# Fitting a minibinder to a YxiF family protein

The surface this minibinder covers, on a YxiF family protein from Paenibacillus, spans a helix of aromatic and charged side chains, nearby loops and a patch of strands.

Target sequence: MKDRKGKLQELLLQREIRAERSKLKELYLNYYHLNICDEQFMDFNESNELKRKGYEQVFKKDSIVCTEYREVLNWVGVNYSQLKLLVDEQVVLFHMDNISGGILLSLELIFHNILGIDTVLPADLLVIDKDLEYGFCIEVEEHNYLITSWGLPCPE

Starting binder, 66 residues: KKKLSREELKEKAKELLEIYLKLKDEMSPEEIVKKFAEAIDDRPDKSSVRKLLYLLEYYIEKAKKQ

The predicted pose of the binder on its target:
Amino acid sequence: MKDRKGKLQELLLQREIRAERSKLKELYLNYYHLNICDEQFMDFNESNELKRKGYEQVFKKDSIVCTEYREVLNWVGVNYSQLKLLVDEQVVLFHMDNISGGILLSLELIFHNILGIDTVLPADLLVIDKDLEYGFCIEVEEHNYLITSWGLPCPE
Amino acid sequence: KKKLSREELKEKAKELLEIYLKLKDEMSPEEIVKKFAEAIDDRPDKSSVRKLLYLLEYYIEKAKKQ
Repeated sequence: MKDRKGKLQELLLQREIRAERSKLKELYLNYYHLNICDEQFMDFNESNELKRKGYEQVFKKDSIVCTEYREVLNWVGVNYSQLKLLVDEQVVLFHMDNISGGILLSLELIFHNILGIDTVLPADLLVIDKDLEYGFCIEVEEHNYLITSWGLPCPE
Repeated sequence: KKKLSREELKEKAKELLEIYLKLKDEMSPEEIVKKFAEAIDDRPDKSSVRKLLYLLEYYIEKAKKQ
């Protein structure tokens, strides 16, 4: 056993994770019209490792710069039509302003319910296949959005 | 709190890499990023701090391959 301070910090972390998951469940129900179960949340430590690997892909690649969310919607529409064979696949979605862990969802739900609405994203969304074969990230900057993807079929 | 752009994150991560390489036995990458985030008036938001840490760790890994 390390020490009492380390145990207290772990208990406080788990409490925060539970609170953040509750916030996401409420967000999903109210804004995305999706019921998210506890079983859809990836473990916190696995999530951190997958996020790290995902951002390694993001940092290596050029991005599409979008000055308005409508340009993100255009990207979503093109990719939704091209990815018909993948849309039922389960992938992991991360909200980078939340520590709840990744959410296991289909690409269809992500494109349709989450990204396919006209909205303002508060923080990055990172979507990764569990085997790290493909993914994308919508990075939120002060005045624009950046879209980075890898392993996806080329649109059109 | 402020969102850092990808270019701002890259610039800062390169600066923090130099600090890390000089002090690695004394400070972890996480500690270095935390001190940076605490030290500036216009503090970066939590997602920017997390991205900065991931980028710093990536640069550290690249530096070890050299």

At the start, the binder's third helix lies against target K51, R52, Y55, E56 and F59, while its first helix reaches toward target E139. All structures and binding effects here are computed rather than measured. Each mutant is made from, and compared with, the best design so far.

## Y54→F and E57→R

Q: What do Y54→F and E57→R do in the third helix?

A: They are predicted to destabilize the complex greatly. Originally, Y54 rests against target K51, R52 and Y55, and E57 forms a salt bridge with target R52. Reversing that charge could cause repulsion, but the mutant has no reliable pose to inspect.

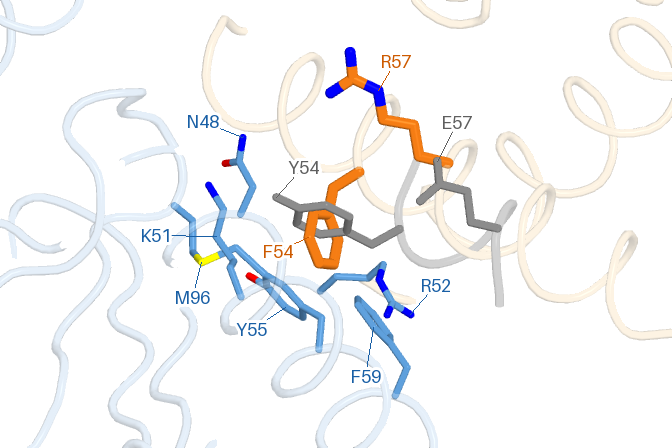
Y54→F and E57→R by target K51, R52 and Y55, with old side chains gray, new ones orange and target residues blue. Throughout, dashed lines are the polar contacts of just the one model drawn; the text goes by what most predictions agree on, which may be fewer bonds.

## S47→A and L55→G

Q: What if S47→A and L55→G trim the same helix?

A: The modelled interaction gets much stronger, and both replacements are kept. A47 retains serine's contact with target M96 and adds D97, while G55 gives up most of leucine's packing on target F59. Elsewhere, binder R6, K10 and K46 gain contacts with target S63, F59 and D97 respectively, while binder K3 and R50 lose theirs with target P122 and M96. Smaller side chains may let the binder settle differently, though neither replacement can be credited alone.

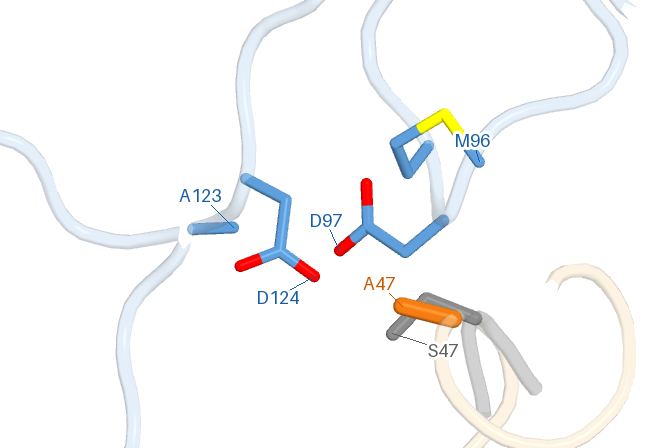
S47→A beside target M96 and D97.

## R6→K and A37→L

Q: How do R6→K and A37→L fare in the first and second helices?

A: Predicted binding is about the same, so neither is kept. Lysine preserves arginine's hydrogen bonds to target V58, K61 and S63, but loses its links to target E139 and T148. New packing on target F59 may compensate. Position 37 makes no lasting contact either way.

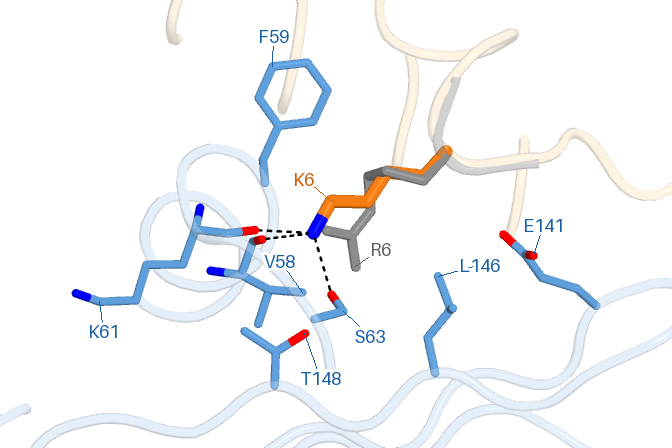
R6→K among target V58, F59, K61 and S63.

## R50→K

Q: Does R50→K, in the third helix, make a difference?

A: The modelled interaction is essentially unchanged, and arginine stays. It lies against target K51, a like charge, whereas lysine only grazes target M96. Both leave a positive charge here.

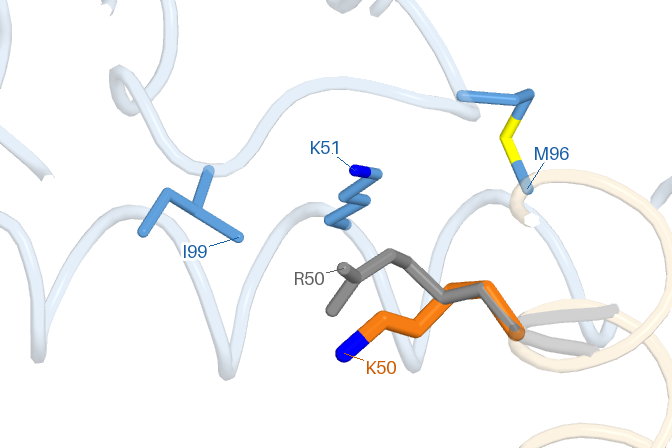
R50→K near target K51, M96 and I99.

## Y54→F

Q: What does Y54→F do alone?

A: This mutant is expected to be a weaker binder and is set aside. Both rings pack against target K51, R52, Y55 and M96. Tyrosine's hydroxyl seems to matter, though these contacts don't show why.

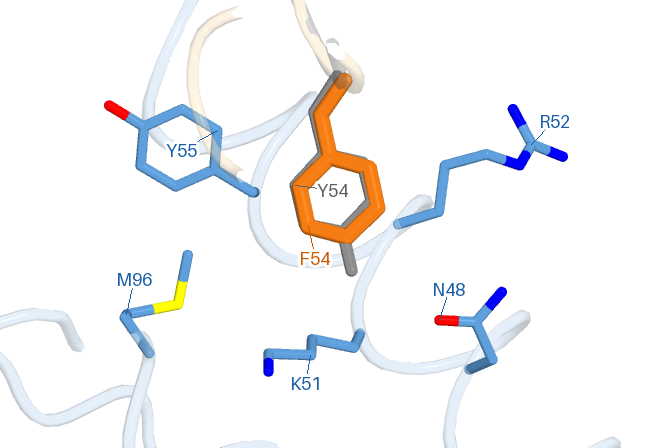
Y54→F with target N48, K51, R52, Y55 and M96.

## G55→P and E57→M

Q: How does the third helix take G55→P and E57→M?

A: The pair is predicted to destabilize the complex severely. G55 and E57 only brush target F59 and R52, and the mutant cannot be placed with confidence. Proline may distort the helix, although methionine's share is unknown.

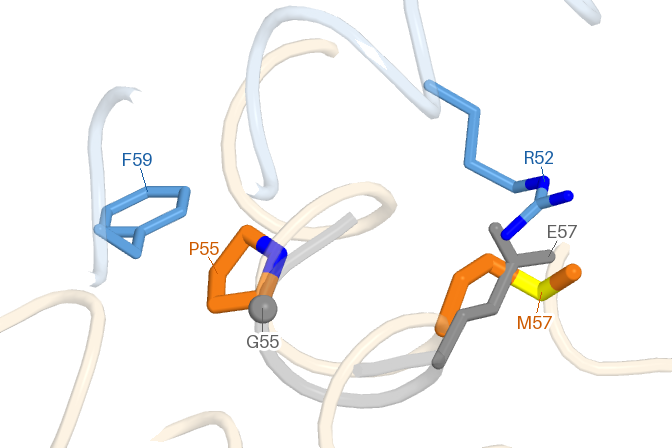
G55→P and E57→M near target R52 and F59.

## L9→V and Y54→F

Q: What if L9→V, in the first helix, accompanies Y54→F?

A: The modelled interaction gets much weaker. The ring at 54 keeps its partners, while position 9 loses a light touch on target Y55 and still grazes F59. The drop exceeds that for Y54→F alone, suggesting that valine, shorter and less suited to helices, adds a cost.

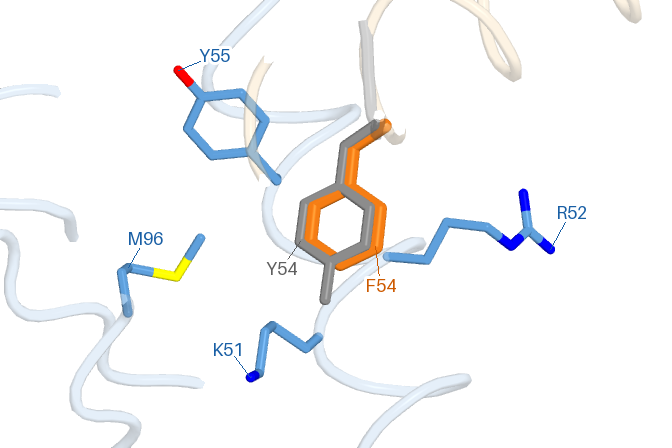
Y54→F against target K51, R52, Y55 and M96.

## Y59→L

Q: What comes of Y59→L in the third helix?

A: Predicted binding holds about level, and tyrosine stays. Either side chain sits against target F59, so a nonpolar contact may be enough here, with or without a ring.

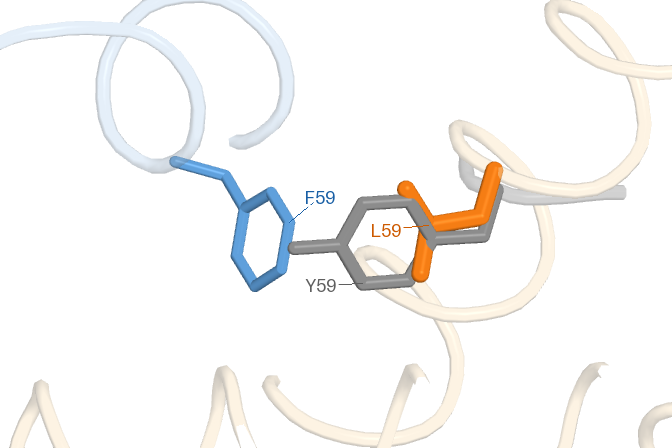
Y59→L beside target F59.

## E57→M and Y59→N

Q: And E57→M together with Y59→N?

A: A much weaker binder is expected. Methionine packs against target R52 more than glutamate does, but small, polar asparagine loses most of tyrosine's contact with target F59. Binder K46 also leaves target D97. Lost packing is a plausible cause, though the replacements aren't tested separately.

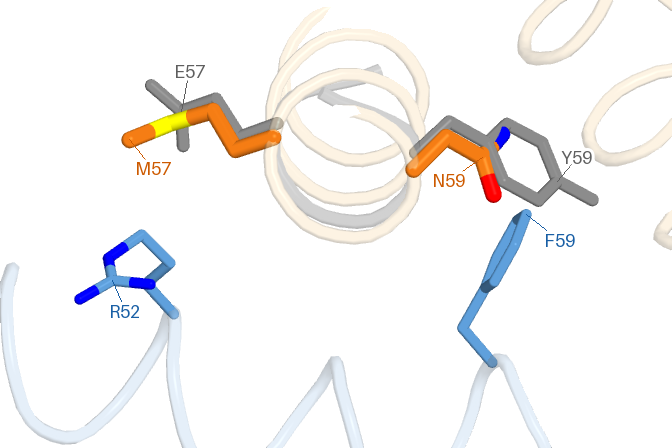
E57→M and Y59→N by target R52 and F59.

## Y58→D

Q: What happens with Y58→D in the third helix?

A: It is predicted to destabilize the complex sharply. Tyrosine spans target E56, F59 and K60, whereas aspartate reaches only E56. Trading a broad ring for a negative charge beside another probably explains the result.

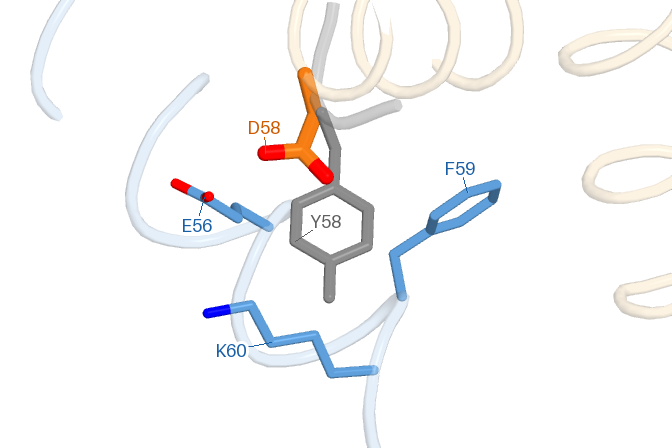
Y58→D facing target E56, F59 and K60.

## K10→W and K51→R

Q: What follows when K10→W and K51→R replace two binder lysines?

A: The modelled interaction gets far weaker, leaving the pose uncertain. In the first helix, K10 packs on target F59 and hydrogen-bonds to its backbone. In the third, binder K51 forms salt bridges with target D124 and E139. Either site may struggle to fit a bulkier residue.

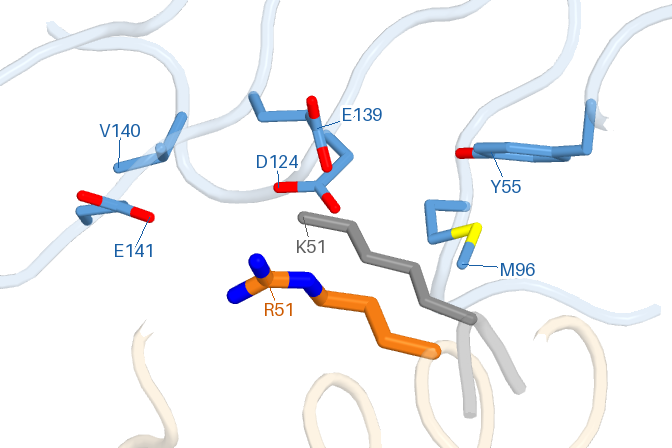
Binder K51→R among target Y55, D124 and E139.

## L9→I and E57→H

Q: How about L9→I with E57→H?

A: This is expected to be a weaker binder. Isoleucine still grazes target F59 but no longer Y55, and histidine loses glutamate's faint contact with target R52. Such small differences don't clearly explain the outcome.

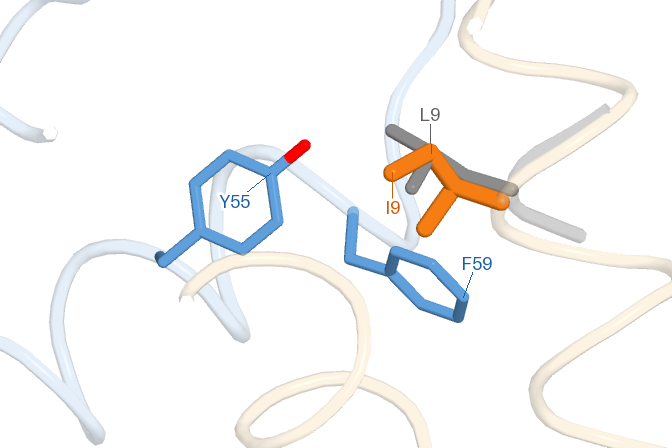
L9→I near target Y55 and F59.

## A13→I and R50→T

Q: What do A13→I, in the first helix, and R50→T do together?

A: They are predicted to destabilize the complex, so the pair is dropped. Isoleucine presses on target F59, which alanine hardly reaches, and threonine removes the like charge beside target K51. However, binder R6 loses its hydrogen bonds to the backbone of target V58 and K61, and binder K46 leaves target D97, suggesting a shifted fit.

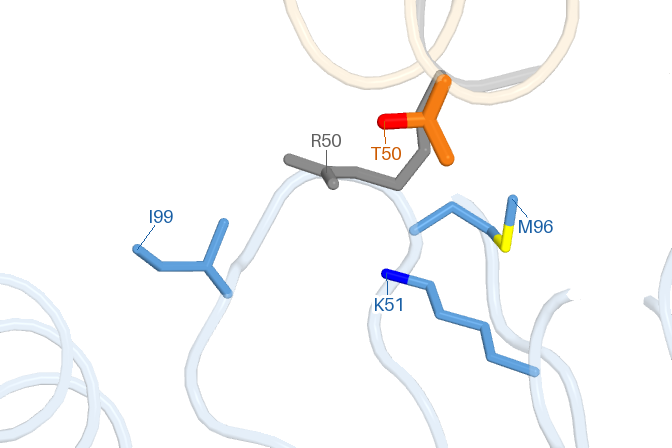
R50→T near target K51, M96 and I99.

## K3→F and R6→Y

Q: What if K3→F and R6→Y put rings near the binder's N-terminus?

A: The modelled interaction weakens greatly, and no dependable pose emerges. K3, in a loop, lies against target V140 and E141, while R6 makes a web of hydrogen bonds and a salt bridge with target E139. Tyrosine is unlikely to reproduce that web, though phenylalanine may also contribute.

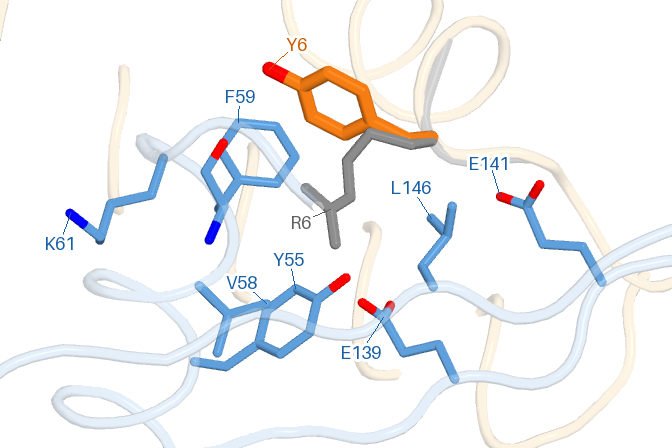
R6→Y, laid onto the earlier design's pose, near target V58, K61 and E139.

## E57→P

Q: What is the effect of E57→P?

A: A far weaker binder is expected, with no clear placement on the target. Glutamate only skims target R52, so the likelier cause is backbone disruption: proline lacks the amide hydrogen that a helix uses for hydrogen bonding.

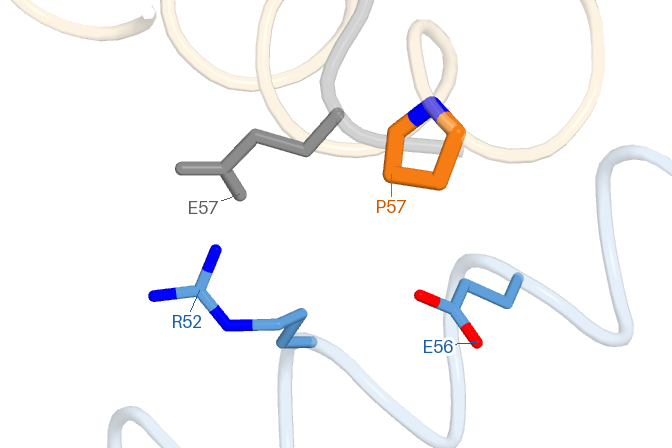
E57→P beside target R52 and E56.

## R6→N and Y54→V

Q: Where do R6→N and Y54→V lead?

A: Together they are predicted to destabilize the complex heavily, and the new contacts can't be assigned. Asparagine is probably too short for arginine's network around target S63 and E139, and valine too small to cover target K51, R52, Y55 and M96 as tyrosine does.

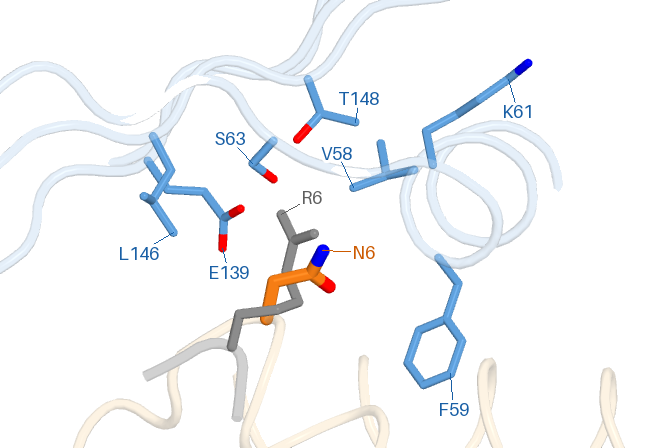
R6→N among target V58, K61, S63 and E139.

## K3→Y and L9→V

Q: How does K3→Y combine with L9→V?

A: The modelled interaction gets much weaker. Position 3 still packs on target V140 and E141, and position 9 loses only its brush with target Y55, so the contacts explain little. Both mutants carrying L9→V fall sharply, which casts suspicion on valine.

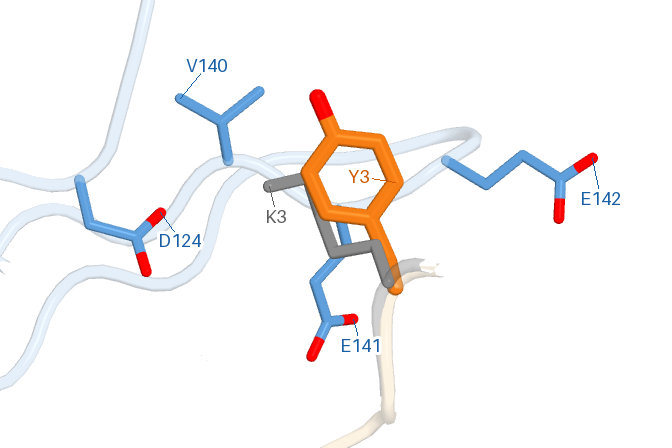
K3→Y by target V140 and E141.

## R50→T

Q: What does R50→T do alone?

A: It is predicted to stabilize the complex and is kept. Arginine presses a positive charge against target K51, whereas neutral threonine lightly touches target K51 and M96. Relief from repulsion would fit, since lysine keeps the charge and brings no gain. The result also implicates A13→I in the earlier pairing.

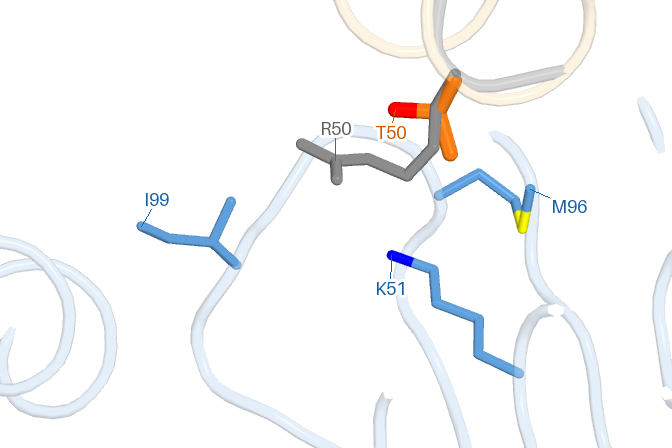
R50→T with target K51, M96 and I99.

## What this target wants from a binder

The best design overall carries S47→A, R50→T and L55→G, and is expected to be a much stronger binder than the start.

Final sequence: KKKLSREELKEKAKELLEIYLKLKDEMSPEEIVKKFAEAIDDRPDKASVTKLLYGLEYYIEKAKKQ

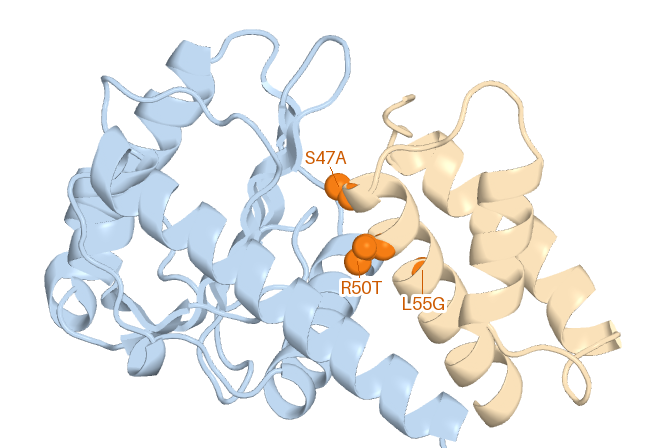
The final complex, with the target pale blue, the binder pale orange and side chains that differ from the start as orange spheres.

In the binder's first helix, the predictions favor a long, positive hydrogen-bond donor at position 6, arginine or apparently lysine, reaching target V58, K61 and S63. Binder K10 adds contact with target F59.

In the third helix, the favored design pairs binder K51 with target D124 and E139. It has tyrosine at 54, which in the final model also hydrogen-bonds to target N48, a broad ring at 58, and tyrosine or leucine at 59 against target F59. Small residues at 47 and 55 are favored as a pair, as is neutral threonine at 50.

The predictions argue against proline in the third helix, aspartate at 58 and positive charge at 50. Less directly, they also discourage valine at 9 and isoleucine at 13.